# Antibody variants against DNA polymerase III subunit delta

The starting design was an antibody Fv seated on a largely helical, arginine-rich surface of its target, DNA polymerase III subunit delta. All structures and outcomes here are computational predictions from a structural model, plausible but not measured.

Target sequence: MLDVMTLIRNLRRPSLLARAARFGADDYRRETMLPRLLKTEKLPRPAAAVMALLDLEAAVEDQRRAQTGDYSPARHVELLIAITGEARMLSASALRAV

Starting design: VH: QVQLQQSGPRLVRPSQTLSLTCAISGDSVSSSSAAWSWIRQSPSRGLEWLGRTFPFSSWLNEYAVSVKSRITVNPDTSRNQFTLQLNSVTPEDTALYYCARGDEDSDYDSFDYWGQGTLVTVSS VL: QSALTQPASVSGSPGQSITISCTGTSSDVGGGNDVTWYQQHPDKAPKVLLYYVNKRASGVSSRFSGSKSGNTASLTISGLQAEDQADYHCSSSDLLRPVVFGGGTKLTVL

Computed backbone of the complex, before any changes:
């Protein structure tokens, strides 16, 4: 049984996408991005958001690996930005509890 | 074939700005396959990554949390180089400073080419 | 304070095999993290030996090998030679954070 943070750290993605995602996460606003990405009116808690985002990201990664014409690098980075931003919220909470 | 040549002052007074330059030969600073970093080394902290610049739709930067409020890394495409500015230095910023190239072909960060190093002393 | 723990020093005799450890947590070495090893001779810049845990950089002798188990990555040098006397650094990176380095290990060849 893997926790959410372990799932994120097991992602293997091109370093350019990772750098862009970390850069974009500095300006991440969950209130504007999650309703659009997850198609939801109510904002989930960070752990639930990450799980939903990982499912969407996995589908986009499958498109990248398959080299299909459907692959969108912009969408991929957007999902990775949201995953990174939510993960930072999870990490901040864990540090305060310690 | 890729070579990184550093230049800049070796002595900086506290509260001043440390400025270093890294000239690139054998590659382009604008190469989409690379990111350009500054790393420093001291006996007390070992190697410490400070920040980088890299091209992605525009020039982007990424900085270590420890220096984020004081650091700027800029490309200079006309001279094929990149620079470090570290503001408001203290004696704790005394270190051997390296520029380095990060290879985009690897999954995550590794630094395949390094400059020769510049020992910067911050003292009165 | 380095994020990754390495022994401060290790020594060995010519011909021996030695191992240098790099220990972190599940968040930096133990997960899906990339681990890179550097060799640094005195007054020289670090040089990549291994990346992605166990991939040798171009021109690096097969005497250098790497592995990872749990939260510890290891660099093994077989057939130790005098020229291997140097500092060795590990680093780790992943999606969530840029590179962090270990404190470094001084290898002495006796």
């Amino acid at each position: 049984m893997l926790d959410v943070m372990t799932l994120i750290r097991n992602l293997r993605r091109p370093s350019l996408l990772a750098r862009a995602a970390r850069f974009g996460a500095d300006d991440y606003r969950r209130e504007t991005m999650l309703p659009r990405l997850l198609k939801t009116e109510k904002l989930p808690r960070p752990a639930a958001a990450v799980m939903a985002l990982l499912d969407l990201e996995a589908a986009v990664e499958d498109q990248r690996r398959a080299q299909t014409g459907d692959y969108s690098p912009a969408r991929h980075v957007e999902l990775l930005i949201a995953i990174t931003g939510e993960a930072r919220m999870l990490s901040a909470s864990a540090l305060r509890a310690v | 074939q890729v070579q990184l040549q550093q230049s800049g002052p070796r002595l900086v007074r506290p509260s001043q700005t440390l400025s270093l330059t890294c000239a690139i030969s054998g590659d382009s600073v604008s190469s989409s396959s690379a990111a350009w970093s500054w790393i420093r080394q001291s006996p007390s902290r070992g190697l410490e990554w400070l920040g980088r610049t890299f091209p992605f739709s525009s020039w982007l930067n990424e900085y270590a949390v420890s220096v984020k409020s004081r650091i700027t890394v800029n490309p200079d495409t006309s001279r094929n180089q990149f620079t470090l500015q570290l503001n408001s230095v203290t004696p704790e910023d005394t270190a051997l400073y390296y520029c380095a190239r990060g290879d985009e072909d690897s999954d995550y960060d590794s630094f395949d080419y390094w400059g020769q190093g510049t020992l910067v002393t911050v003292s009165s | 304070q380095s994020a990754l723990t390495q022994p401060a020093s290790v020594s060995g005799s010519p011909g021996q095999s030695i191992t240098i450890s790099c220990t972190g947590t599940s968040s930096d070495v133990g997960g899906g993290n990339d681990v890179t090893w550097y060799q640094q001779h005195p007054d020289k810049a670090p040089k990549v030996l291994l990346y992605y845990v166990n991939k040798r950089a171009s021109g690096v002798s097969s005497r250098f090998s790497g592995s990872k188990s749990g939260n510890t990555a290891s660099l093994t040098i077989s057939g130790l030679q005098a020229e291997d006397q140097a500092d060795y650094h590990c680093s780790s990176s992943d999606l969530l954070r840029p590179v962090v380095f270990g404190g470094g290990t001084k290898l002495t060849v006796l």

Residues are numbered sequentially along each chain. Heavy-chain Phe54 and Phe56 covered target Leu16 and its neighbours, while light-chain Leu95 and Leu96 lay on a patch including target Ile8 and Leu80. Heavy-chain Glu104, Glu62 and Lys68 formed salt bridges with target Arg19, Arg22 and Asp26, respectively. Each mutant was compared with the baseline, the best design up to that point.

## 1. Heavy-chain Phe54→His/Glu104→Asp/Asp107→Glu

This triple mutant was far less likely to bind, by the model. Phe54 had rested on target Leu16 and Arg19, Glu104 had bonded to Ser15, Leu16 and Arg19, and Asp107 had shared a backbone hydrogen bond with Ser15. No reliable pose emerged. A more polar ring or a shortened acid could have weakened this cluster, but no single mutation can be blamed.

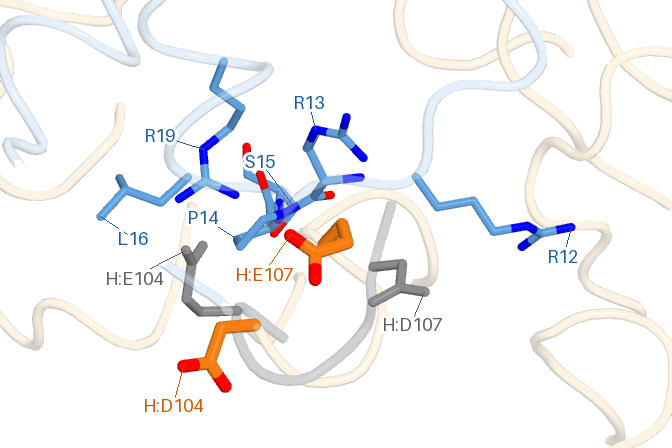
Heavy-chain Glu104→Asp and Asp107→Glu are overlaid on the baseline pose, with old side chains gray, new ones orange, and target residues including Ser15, Leu16 and Arg19 blue. Each close-up shows one of several predicted models, with close polar atoms joined by dashes; only those that persist from model to model count as bonds in the text.

## 2. Heavy-chain Asp109→Gly

Computed binding held steady with glycine, and the baseline was kept. The aspartate had only grazed target Arg22, and glycine made no lasting contact, so there was apparently little to lose.

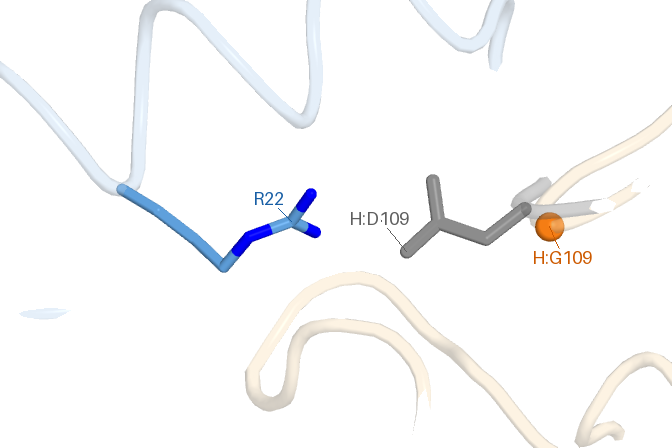
Heavy-chain Asp109→Gly is shown beside target Arg22.

## 3. Light-chain Pro98→Glu

Glutamate sent computed binding sharply down. Proline had lain against target Arg22, and although an acid might pair with arginine, the mutant could not be placed with confidence. The rigid proline ring may have been shaping its loop, CDR-L3.

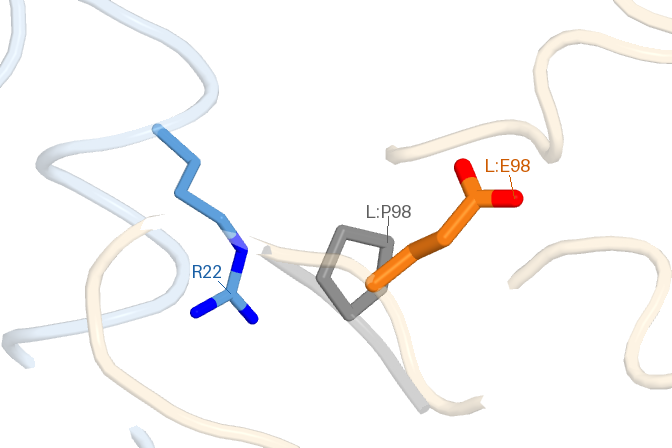
Light-chain Pro98→Glu appears with target Arg22.

## 4. Heavy-chain Ala35→Gly

With glycine here, computed binding went up, and the mutant became the baseline. Alanine had pressed against target Arg19, which glycine only brushed. Removing the methyl group may have given the arginine room. Elsewhere, light-chain Asp94 gained a salt bridge to target Arg9, and light-chain Lys68 no longer sat near the like charge of target Arg12.

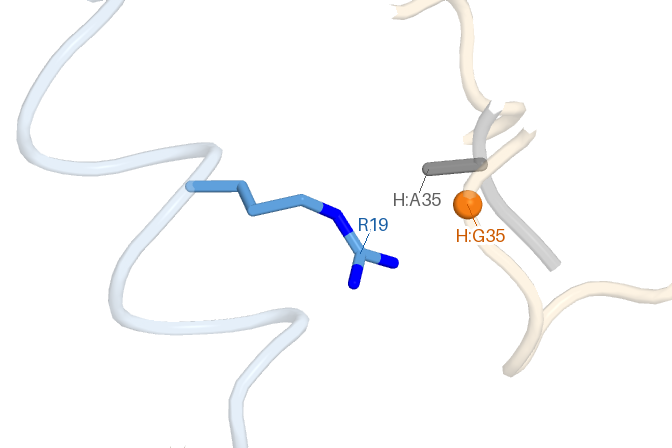
Heavy-chain Ala35→Gly is drawn next to target Arg19.

## 5. Heavy-chain Phe56→Lys

The model rated the lysine mutant much less likely to bind. Phenylalanine had covered target Leu16, Ala20 and Val77, a nonpolar patch that offers a charged amine no partner. That mismatch may explain why no dependable pose was found.

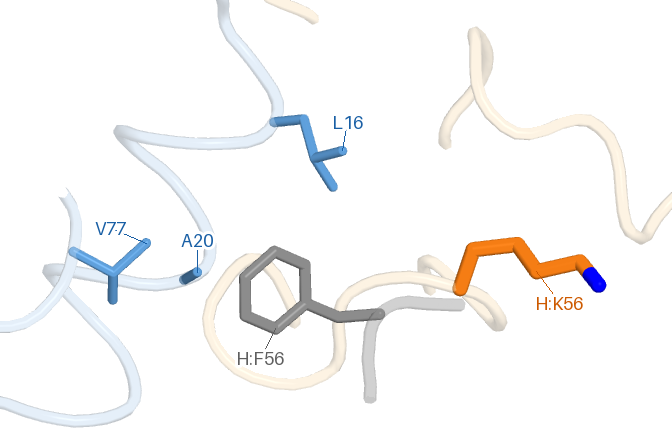
Heavy-chain Phe56→Lys is laid onto the baseline pose near target Leu16, Ala20 and Val77.

## 6. Heavy-chain Phe56→Pro

Proline at the same position also lowered computed binding steeply, leaving the pose uncertain. It is nonpolar, but short and restrictive to the backbone. Together, the two substitutions suggested that target Leu16, Ala20 and Val77 call for a broad hydrophobic side chain.

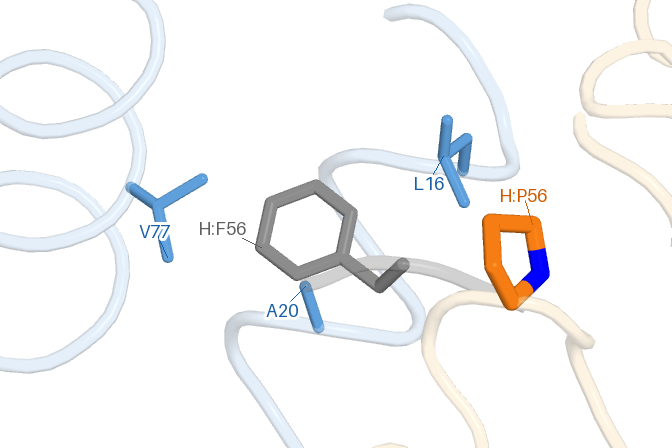
Heavy-chain Phe56→Pro is superimposed on the baseline pose with target Leu16, Ala20 and Val77.

## 7. Heavy-chain Tyr108→Trp

Computed binding fell a long way with tryptophan. Tyrosine had leaned on target Arg12 and hydrogen-bonded to the backbone of Leu11. The mutant had no convincing pose, perhaps because its larger ring system did not fit.

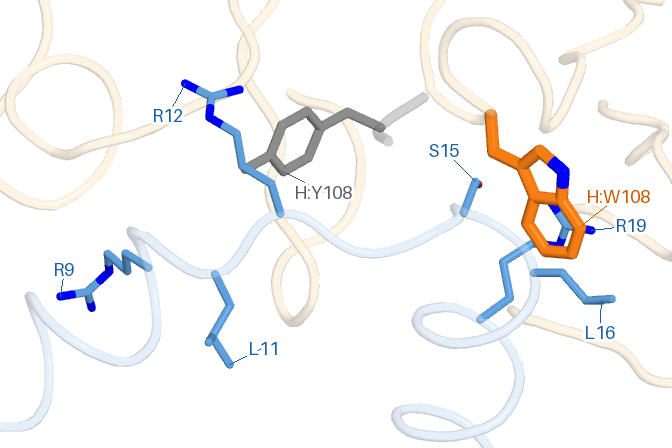
Heavy-chain Tyr108→Trp is overlaid on the baseline pose among target residues including Leu11, Arg12 and Ser15.

## 8. Heavy-chain Tyr108→Ser

Serine made the design far more likely to bind, by the model, and was carried forward. It gave up both tyrosine contacts and only skimmed target Ser15. Neighbouring heavy-chain Asp107 now packed against target Pro14, while heavy-chain Lys68 lost its salt bridge to target Asp26. Taken with the tryptophan result, this suggested that a bulky ring here cost more in fit than its contacts repaid.

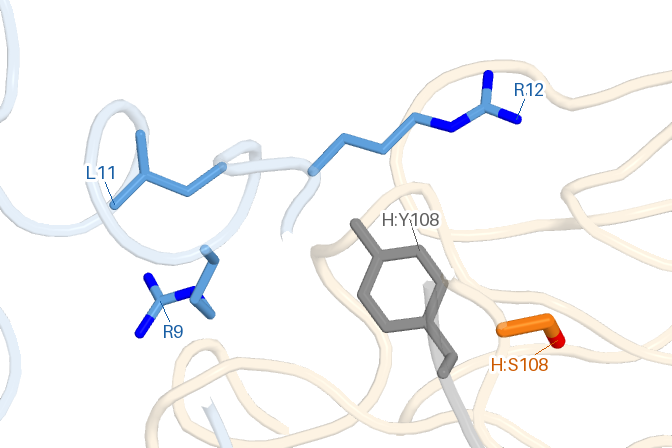
Heavy-chain Tyr108→Ser is shown with target Arg9, Leu11 and Arg12.

## 9. Heavy-chain Asp107→Gln

Computed binding went down on changing to glutamine. Aspartate had sat against the target loop at Arg13 and Pro14. The longer, neutral residue instead met Arg12 and Arg13 and hydrogen-bonded to the Arg13 backbone, apparently a poorer arrangement despite the added bond.

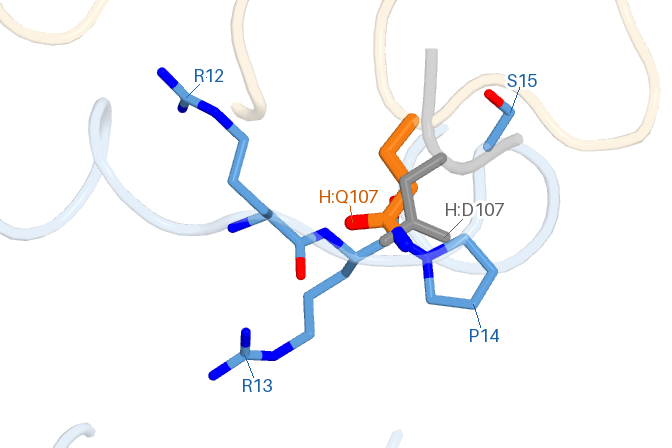
Heavy-chain Asp107→Gln appears alongside target Arg12, Arg13, Pro14 and Ser15.

## 10. Heavy-chain Asp107→Glu

The glutamate mutant was likewise less likely to bind, by the model. It kept the contacts with target Arg13 and Pro14, reached Arg12 and formed a salt bridge with Arg64, but also approached target Glu61. Repulsion may have contributed, although it cannot account for the glutamine result.

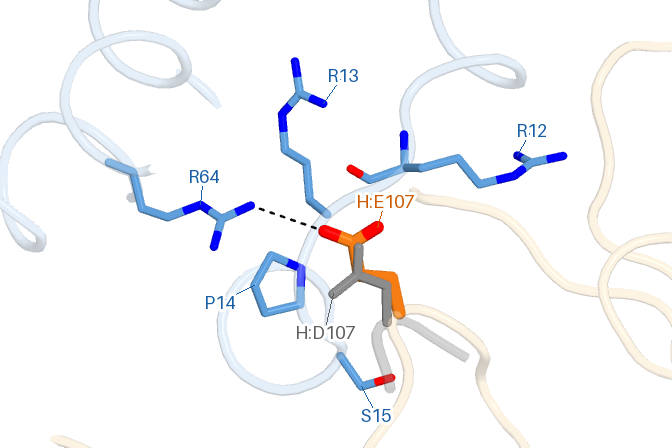
Heavy-chain Asp107→Glu is drawn with target Arg12 to Ser15 and Arg64.

## 11. Light-chain Asp28→Asn

Replacing this acid with its amide reduced computed binding. In the baseline, Asp28 formed a salt bridge with target Arg9, whereas asparagine held no stable contact. Because the two are similar in size, the lost charge was the probable cause.

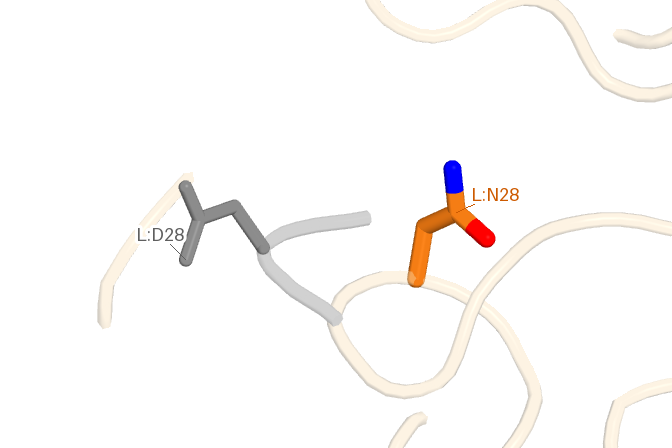
Light-chain Asp28→Asn is shown with the baseline binder laid onto the mutant pose and no target residue near enough to draw.

## 12. Light-chain Pro98→Tyr

Tyrosine brought a large drop in computed binding. Proline had still been resting on target Arg22, and the mutant gave no trustworthy pose. With both an acid and an aromatic ring disfavoured, proline's compact shape or backbone constraint seemed important.

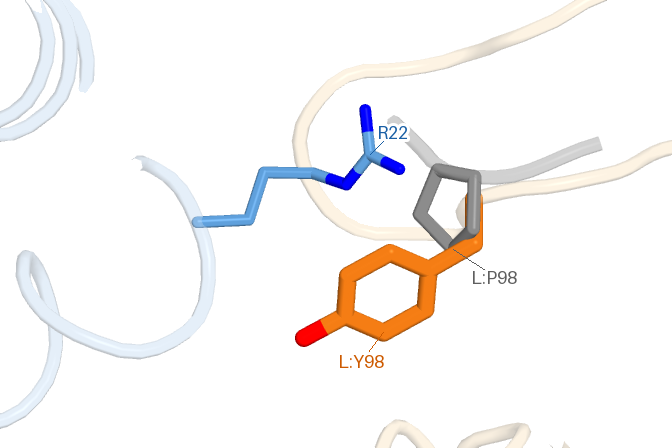
Light-chain Pro98→Tyr is placed on the baseline pose beside target Arg22.

## 13. Heavy-chain Ala34→Glu/heavy-chain Ser57→Tyr/light-chain Arg97→Thr

Together these mutations raised computed binding, and all three entered the baseline. Glu34 hydrogen-bonded through its backbone to target Arg19, which alanine had scarcely touched. Tyr57 just reached target Pro73 and Ala74, whereas serine had made no consistent contact. Thr97, like the arginine before it, grazed target Arg22, and heavy-chain Lys68 regained its salt bridge to target Asp26. A less positive binder may suit this arginine-rich surface, but the individual contributions were not separated.

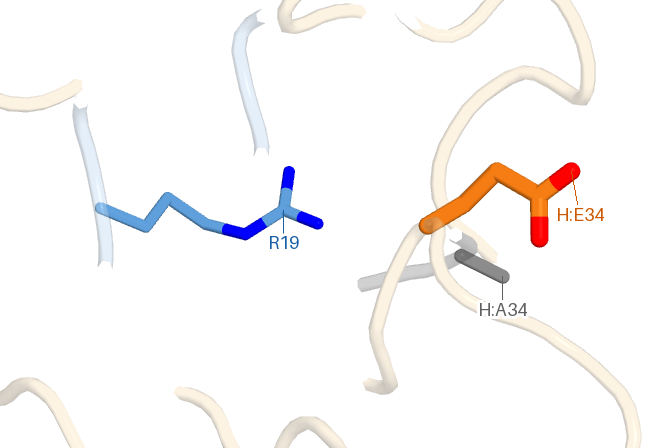
Heavy-chain Ala34→Glu is shown next to target Arg19.

## 14. Heavy-chain Asp107→Val

By the model, valine left the design less likely to bind. Packing at this position shifted from target Pro14 to Arg13, and heavy-chain Glu34 lost its backbone bond to target Arg19. The branched side chain may have reseated the loop, and new contacts elsewhere, including a salt bridge from heavy-chain Asp109 to target Arg22, did not compensate.

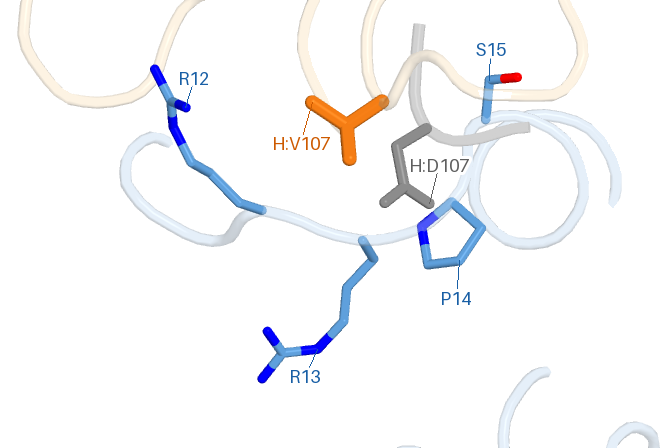
Heavy-chain Asp107→Val appears with target Arg12, Arg13, Pro14 and Ser15.

## 15. Heavy-chain Asp107→Arg

Arginine left computed binding essentially unchanged, so aspartate stayed. A backbone-to-backbone hydrogen bond with target Ser15 replaced the packing against Pro14. Negative charge was evidently not essential here, and the contacts do not fully explain why only arginine was tolerated among the replacements tried.

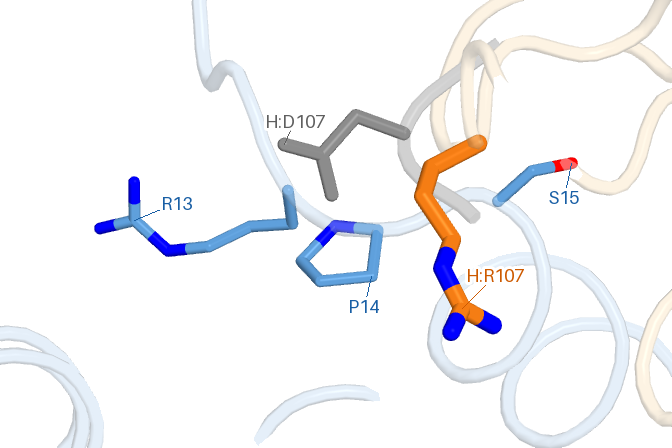
Heavy-chain Asp107→Arg is drawn beside target Arg13, Pro14 and Ser15.

## 16. Heavy-chain Ser106→Arg/light-chain Leu95→Tyr/light-chain Leu96→Thr

This combination drove computed binding far down. Arg106 brushed target Ser15, whereas serine had lacked a steady partner. Tyr95 kept leucine's contacts with target Ala18, Arg22 and Leu80, reached Ile8 and Leu11, and hydrogen-bonded to Thr84 and the Leu80 backbone. Thr96, however, lay against target Arg9, away from the Ile8, Thr84 and Ala87 patch that leucine had filled. That loss may have outweighed the gains, though no mutation was tested alone.

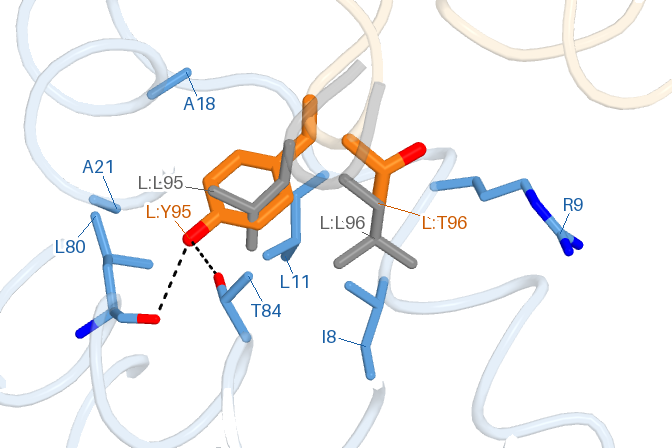
Light-chain Leu95→Tyr/Leu96→Thr is shown among target residues including Ile8, Arg9, Ala18, Leu80 and Thr84.

## The final design

Mutant 13 was the best overall and, by the model, far more likely to bind than the start. It carried heavy-chain Ala34→Glu/Ala35→Gly/Ser57→Tyr/Tyr108→Ser and light-chain Arg97→Thr.

Final design: VH: QVQLQQSGPRLVRPSQTLSLTCAISGDSVSSSSEGWSWIRQSPSRGLEWLGRTFPFYSWLNEYAVSVKSRITVNPDTSRNQFTLQLNSVTPEDTALYYCARGDEDSDSDSFDYWGQGTLVTVSS VL: QSALTQPASVSGSPGQSITISCTGTSSDVGGGNDVTWYQQHPDKAPKVLLYYVNKRASGVSSRFSGSKSGNTASLTISGLQAEDQADYHCSSSDLLTPVVFGGGTKLTVL

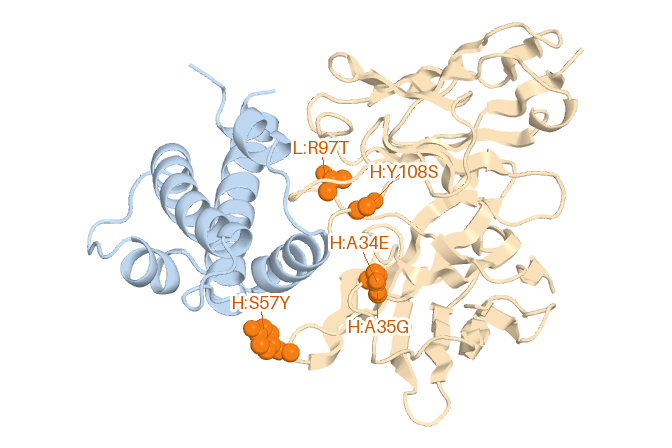
The final complex is shown with the target pale blue, the binder pale orange and side chains that differ from the start as orange spheres.

## What this target wants from a binder

The predictions favoured hydrophobic cover on two helical patches. Heavy-chain Phe54 and Phe56 lay over target Leu16, Ala20 and Val77, and light-chain Leu95 and Leu96 over target Ile8, Ala18, Leu80, Thr84 and Ala87. The evidence was most direct for a large nonpolar side chain at heavy-chain 56.

Around these patches, the model preferred small residues at heavy-chain 35 and 108, proline at light-chain 98 against target Arg22, and an acid at light-chain 28. Heavy-chain Glu62 and Lys68 supplied the final salt bridges, to target Arg22 and Asp26. Heavy-chain 107 did better with aspartate or arginine than with glutamine, glutamate or valine. The clearest things to avoid were bulk at heavy-chain 108 and the loss of heavy-chain Phe56 or light-chain Pro98, and added contacts alone were a poor guide to predicted binding.